Replacements in a nanobody against a putative thioredoxin

The target is a putative thioredoxin from Methanosphaera stadtmanae.

Target sequence: MVVLLEVFTSKNCPFCPKAIAAVEEAVKELGSQVEYKHYDVDEDVDKTMEYKIMSVPTIVVNGRVAFRDAPEPKRLISKIKRNMK

Starting nanobody, numbered sequentially rather than by an antibody scheme: EVQLVESGGGLVEAGGSLRLSCVASGLTISHVTMAWFRQVPGQEREFVSHITSDDGKAYYADSVKGRFTISRDNAKNAMYLQMNELKPDDTAVYYCAALEDVQLPNGYVVLRHFWGQGTQVTVSS

The predicted pose of the binder on its target:
């Protein structure tokens, strides 16, 4: 099954670039097994307030918050693979 | 204490116009993202529009695009929603909302969410 990977960031967010890099590495490795969406909390207000995002970076896997930080790519990939089963 | 107070709702005939106001206290609206949501009883809140703190860029739900215009007046610390060509489907309680980004000393960014109490808009056919 395809895993939905959603990442929430803001413009003035020191750790957001690291989270994006980890997500992009996971997408590169997992290919079509992952659907990736990137949201800016100030531009994508509908998603941000609907999902009640309380901090950035936040990584959401299949609609559930998985990380409120910038994980190492290996750790993120492992989490995504657990959500494929 | 942050307060968002909506006003300007009422009864209007289809095709008419209304202007909603949201006055803020306890925060500076030019420093935060401001939004309008609406809710019909028994349904989930629906995004209507927002205006960003950075560049003041406006965003709209497809259902209101071209008919509604969001704006702000920084001197009055107020946000507005000009609603034109109103339809019965626009009937709802309209909520003012704010999203504030707060950077902590450790570099993480937390988001604070604020909501007003709502103003009723009723569009008769």
């Amino acid at each position: 099954m395809v895993v939905l990977l959603e990442v929430f960031t803001s413009k003035n967010c020191p750790f957001c670039p690291k989270a994006i890099a980890a997500v992009e590495e996971a997408v590169k490795e997992l290919g079509s097994q992952v659907e990736y969406k990137h949201y800016d909390v100030d531009e994508d207000v509908d998603k941000t307030m609907e999902y009640k995002i309380m901090s950035v970076p936040t990584i959401v896997v299949n609609g559930r918050v998985a990380f409120r930080d910038a994980p190492e790519p290996k750790r993120l990939i492992s989490k995504i693979k657990r959500n494929m089963k | 204490e942050v307060q968002l107070v909506e006003s300007g709702g009422g009864l209007v005939e289809a095709g008419g116009s209304l202007r909603l106001s949201c006055v803020a206290s306890g925060l500076t609206i030019s420093h935060v993202t401001m939004a309008w949501f609406r809710q019909v009883p028994g349904q989930e809140r629906e995004f209507v529009s927002h205006i960003t703190s950075d560049d003041g860029k406006a965003y709209y739900a497809d259902s209101v695009k071209g008919r509604f215009t969001i704006s702000r007046d920084n001197a009055k610390n107020a946000m507005y929603l000009q609603m034109n060509e109103l339809k019965p489907d626009d009937t709802a309680v309209y909520y003012c909302a704010a999203l504030e980004d707060v950077q902590l000393p450790n570099g993480y960014v937390v988001l604070r969410h604020f909501w007003g109490q709502g103003t009723q808009v009723t569009v008769s056919s």

All structures and binding outcomes described here are computed predictions, not measurements.

1. D54Q+V110K. Binder D54 in CDR2 forms a salt bridge with target K11, and V110 in CDR3 only grazes target M54 and S55. The predicted consequence for complex formation is negligible, and the starting design remains the parent. Q54 gives up the salt bridge and K110 stays peripheral, while binder Q103 and G107 gain hydrogen bonds to the backbone of target N12 and F15. The salt bridge may be dispensable, or these gains may offset its loss.

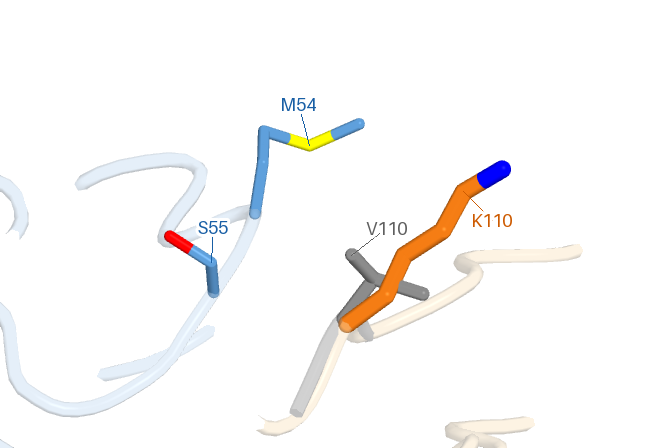
V110K beside target M54 and S55, with the old side chain in gray, the new one in orange and target residues in blue. Each close-up shows one of several predicted models, with close polar atoms joined by dashes; the discussion ignores those that don't recur across predictions.

2. D54N+L111T. Binder D54 pairs with target K11, while L111 in CDR3 nestles among target V41, I53, M54 and S55 and forms a backbone hydrogen bond with M54. This mutant is predicted to underperform the parent by a wide margin. N54 loses the salt bridge, and T111 retains only the M54 contacts. Since mutant 1 tolerates losing that bridge, the likelier cause is that the small, polar threonine leaves a hydrophobic site underfilled.

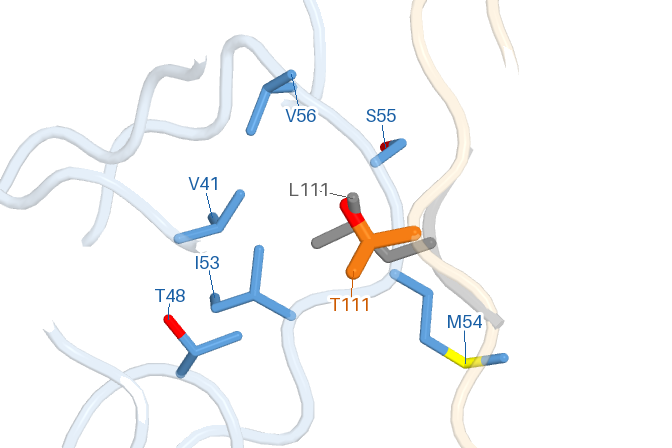
L111T with target V41, T48 and I53 to V56.

3. D101Y+Q103S. In CDR3, binder D101 lies near the like-charged target D42, and Q103 rests against target P14. In the model, the mutant looks like a worse binder than the parent. Y101 contacts and hydrogen-bonds to target V41 and D42, whereas S103 makes no lasting contact. The added bonds do not translate into a gain, and either the bulky ring or the shortened residue 103 could be responsible.

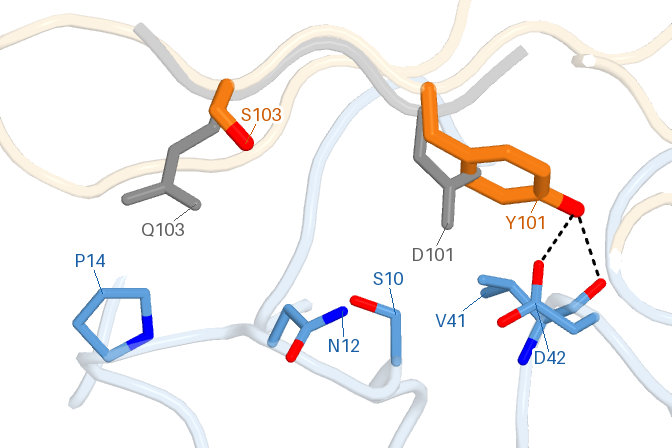
D101Y+Q103S with target S10, N12, P14, V41 and D42.

4. D101F+V109L. Binder D101 faces target D42, and V109 in CDR3 lies against target C13 and V56, pairing with the V56 backbone. Predicted affinity is reduced. F101 contacts target V41 and D42, and L109 keeps V56 but loses C13. Binder F37, Q103 and Y108 also lose contacts, suggesting that one or both larger side chains disturb the fit.

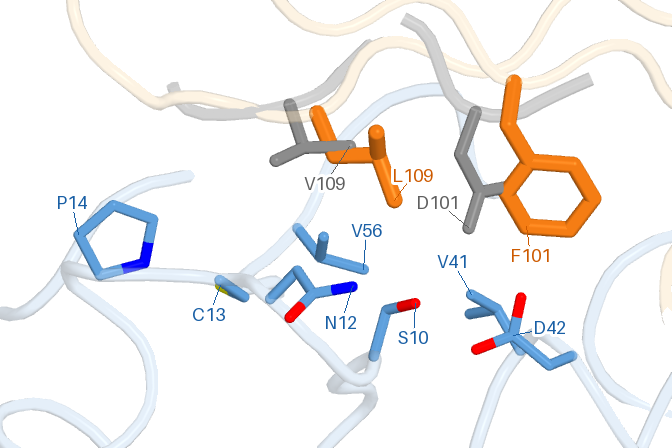
D101F+V109L with target C13, P14, V41, D42 and V56.

5. A35I+Y59K. Binder A35 in CDR1 just reaches V45 on a target helix, and Y59 in CDR2 lies against target E43. After these replacements, the binder is expected to bind as before. I35 now contacts target V45, as does framework F47, but F37 loses it. K59 forms no salt bridge, and binder H50 loses its bond to the target E43 backbone. Contacts appear to be redistributed without net benefit.

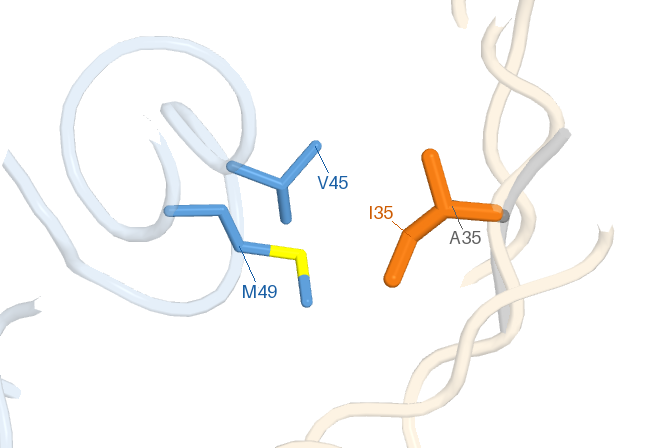
A35I with target V45 and M49.

6. A98R+V110I. In CDR3, binder A98 grazes target M49, and V110 grazes target M54 and S55. The computed consequence for complex formation is a loss. R98 finds no stable partner, I110 remains peripheral, and binder H113 loses its hydrogen bond to the target I53 backbone. Because position 110 tolerates lysine, a shift of the loop caused by the large R98 is the more plausible explanation.

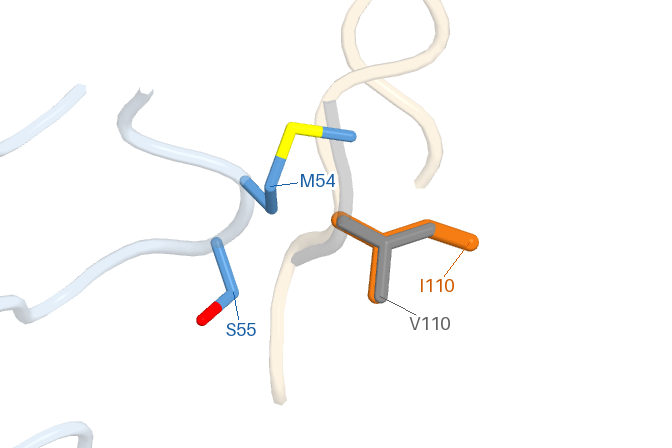
V110I beside target M54 and S55.

7. D101T+L111Y. Binder D101 sits near target D42, and L111 occupies the site between target V41 and I53 to S55. The mutant is predicted to underperform the parent. T101 hydrogen-bonds to target D42, while Y111 reaches target S10 and V56 but loses I53. Binder F37, H50 and Q103 also lose contacts. The ring may fit this site less well than leucine, although its effect is not isolated.

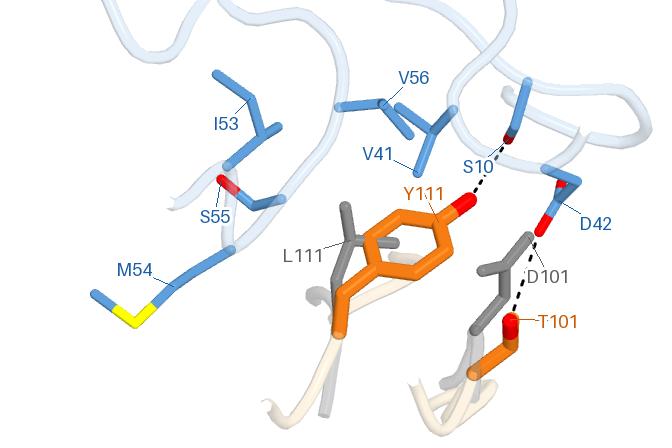
D101T+L111Y with target S10, V41, D42 and I53 to V56.

8. T52V+V110L. Binder T52 in CDR2 is in marginal contact with target D42, as V110 is with target M54 and S55. As modelled, the mutant looks neither better nor worse than the parent. Both new side chains stay marginal, so their added hydrophobicity probably has little to act on. Binder Q103 leaves target P14 at no evident cost.

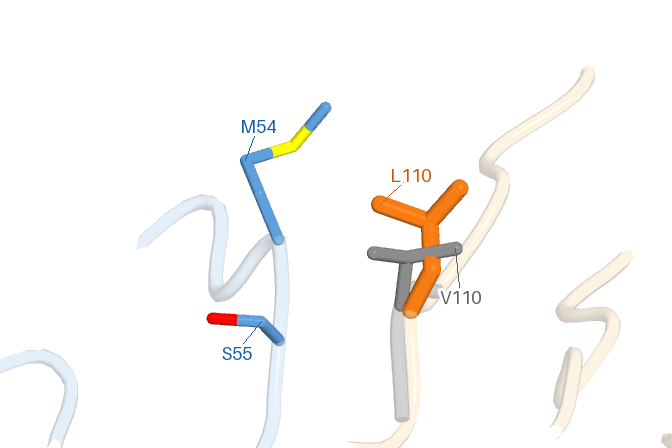
V110L beside target M54 and S55.

9. V102I+Y108R. In CDR3, binder V102 has no lasting target contact, while Y108 lies against target F15 and D69. Predicted affinity is improved, and this mutant becomes the parent. I102 still has no partner, R108 only brushes target F15 and S55, and binder Q103 leaves target P14. The contacts do not explain the gain, which cannot be assigned to either replacement.

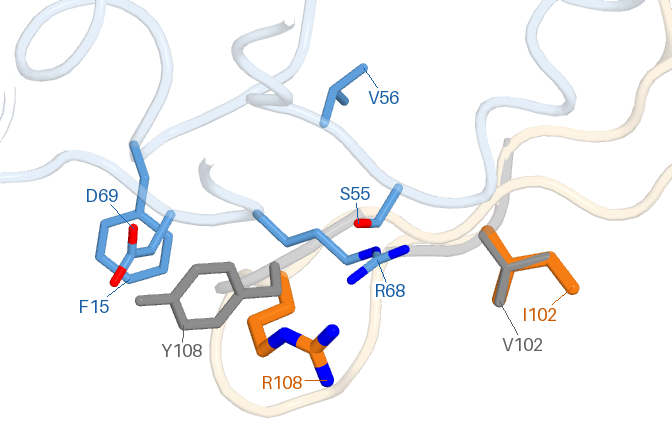
V102I+Y108R with target F15, S55, V56, R68 and D69.

10. D54I+N106D. In the new parent, binder D54 has no stable target contact, and N106 in CDR3 skims target F15. The binder is expected to bind about as tightly after these replacements, which are not retained. Neither new residue engages the target further, although binder R108 settles against target F15. Both positions seem too peripheral here for their charge to matter.

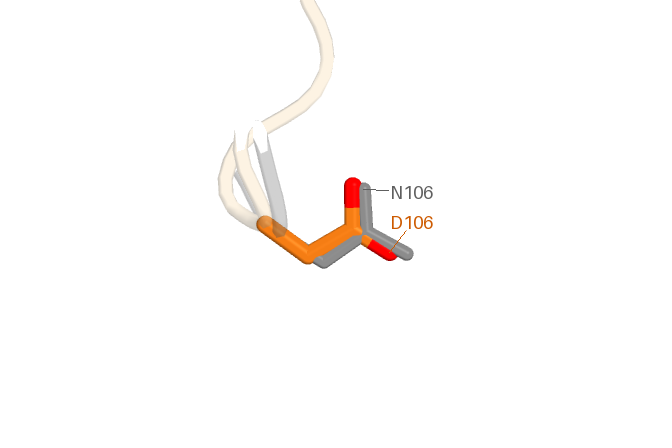
N106D, with no target residue near enough to be drawn.

11. V109D+L111Y. Binder V109 contacts target C13 and V56, and L111 contacts target V41, I53 and M54. The predicted consequence for complex formation is a large loss. Both backbone pairings survive, but D109 trades its nonpolar contacts for a hydrogen bond to target S10, and Y111 again loses target I53. The drop exceeds that of mutant 7, which also carries L111Y, suggesting that a carboxylate is costly in this hydrophobic site.

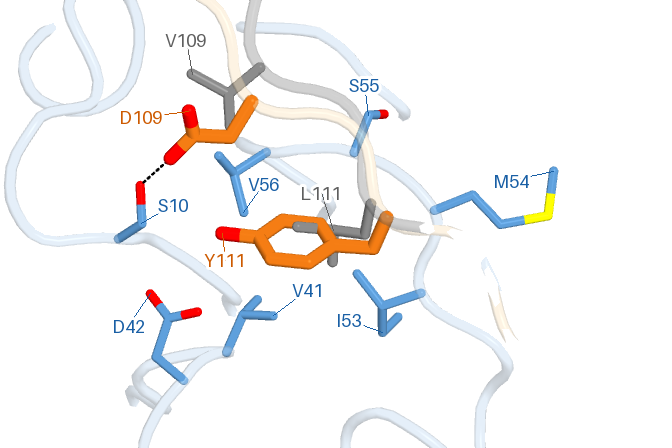
V109D+L111Y with target S10, V41, D42 and I53 to V56.

12. S30R+D101Q. Binder S30 in CDR1 has no lasting target contact, and D101 still faces target D42. This mutant is predicted to outperform the parent and takes its place. Q101 hydrogen-bonds to target S10 and D42, binder T33 and L99 gain contacts with target D42 and V41, and R30 remains unengaged. A flexible, neutral amide plausibly relieves repulsion while fitting this polar site. Charge removal alone is no guarantee, since the mutants carrying Y, F or T here fare worse, each with a second replacement.

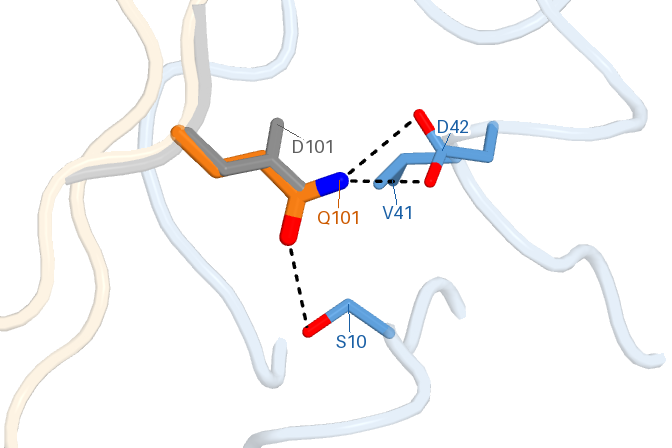
D101Q with target S10, V41 and D42.

13. T52R+Y59R. Binder T52 now lies against target D42, and Y59 against target E43. In the model, the mutant looks about as good a binder as the parent, which is kept. R52 and R59 form salt bridges with target E43 and D46, respectively, but R52 also approaches the positive target K11. That repulsion and the cost of desolvating charges may cancel the benefit.

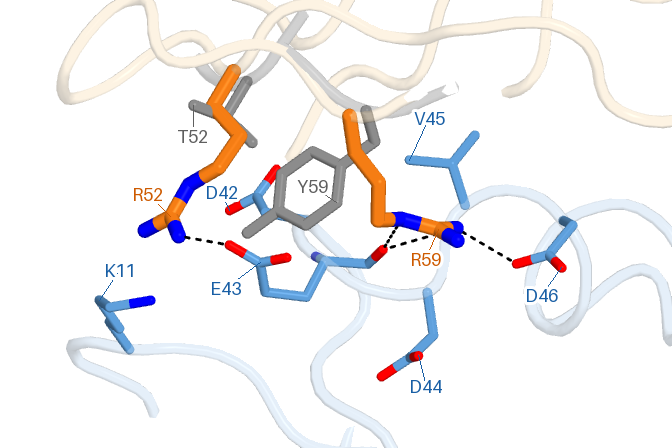
T52R+Y59R with target K11 and D42 to D46.

14. D54I+A58I. In this parent, binder D54 bridges to target K11 but also lies near the acidic target D42, while A58 in CDR2 has no stable contact. Predicted affinity is improved, and the mutant becomes the parent. I54 rests against target K11 and hydrogen-bonds through its backbone to D42, and I58 stays unengaged. Binder T33, F37 and F47 gain contacts on the target helix, although Q101 loses its bond to target D42. Relief of repulsion could explain why mutant 14 gains where mutant 10, whose parent lacks that repulsion, does not. An indirect contribution from A58I is also possible.

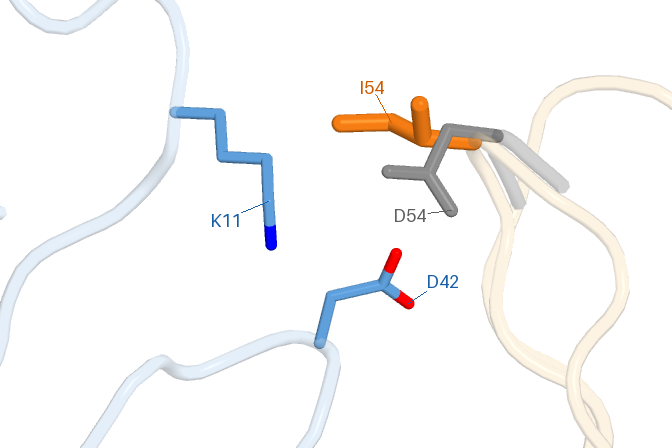
D54I with target K11 and D42.

15. T33D+Y59N. Binder T33 in CDR1 hydrogen-bonds to target D42 and contacts V45, while Y59 lies against and hydrogen-bonds to target E43. After these replacements, the binder is expected to bind more loosely. D33 keeps only the V45 contact, N59 disengages, and binder F37, F47 and H50 lose contacts. An aspartate probably suits this acidic surface poorly, and asparagine may be too short at 59, where lysine and arginine are tolerated.

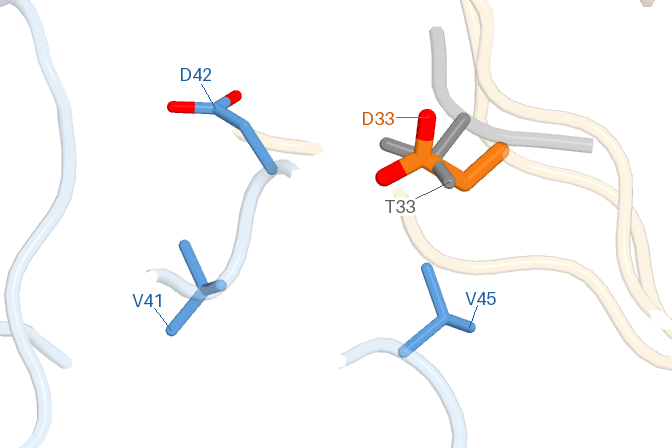
T33D with target V41, D42 and V45.

16. T52H+H113I. Binder T52 contacts target D42 and E43, while H113 in CDR3 lies against target M49 and K52 and hydrogen-bonds to the I53 backbone. The computed consequence for complex formation is a large loss. H52 keeps only target D42, I113 keeps only target M49, and several helix contacts disappear. Since position 52 accepts valine and arginine, the likelier cause is H113I, whose side chain cannot form the hydrogen bond.

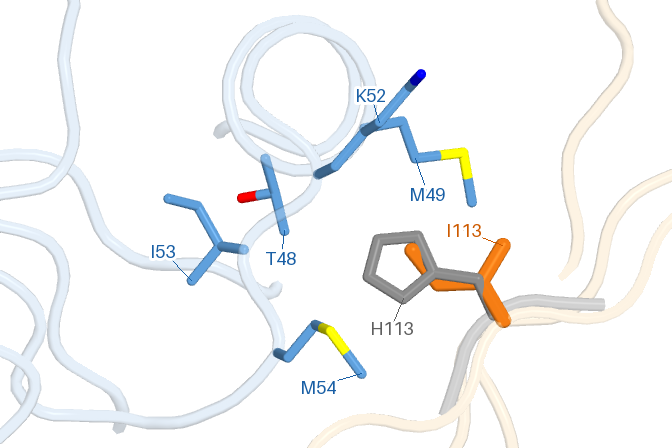
H113I with target T48, M49 and K52 to M54.

The best design is mutant 14, which carries S30R+D54I+A58I+D101Q+V102I+Y108R. It is predicted to bind far better than the starting nanobody, with a confidently modelled interface.

Final sequence: EVQLVESGGGLVEAGGSLRLSCVASGLTIRHVTMAWFRQVPGQEREFVSHITSIDGKIYYADSVKGRFTISRDNAKNAMYLQMNELKPDDTAVYYCAALEQIQLPNGRVVLRHFWGQGTQVTVSS

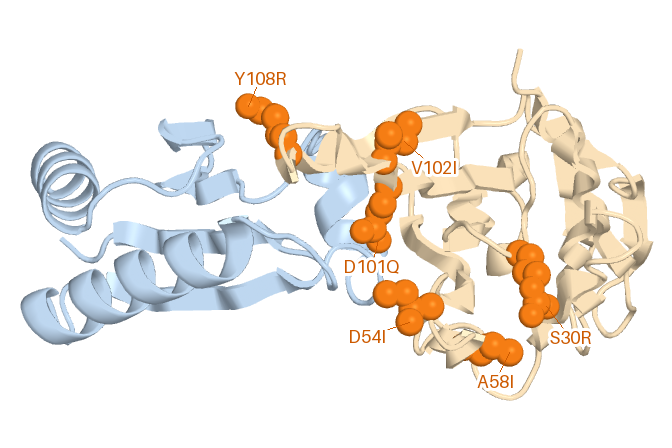
The final complex, with the target in pale blue, the binder in pale orange and side chains that differ from the start as orange spheres.

The predictions favor a CDR3 that pairs with the backbone of target M54 and V56 and presents aliphatic side chains of matched size, valine at binder position 109 and leucine at 111. They also favor histidine at 113, bonded to the target I53 backbone. Mutants with polar or bulkier residues at 109 or 111, or without that histidine, all fare worse. Binder F37, F47, A97 and W115 provide nonpolar cover for the target helix bearing V45 and M49, although this set is not itself varied.

Around target D42 and E43, the predictions favor neutral hydrogen-bonding residues such as binder T33, H50, Y59 and Q101, with isoleucine at 54 against target K11. Arginine at 108 and isoleucine at 102 are favored together for unclear reasons, and position 110 appears permissive. Carboxylates near target D42, aromatic rings at binder 101 and arginine at 98 are best avoided, with the caveat that every replacement is tested in a pair. Additional salt bridges bring no predicted gain.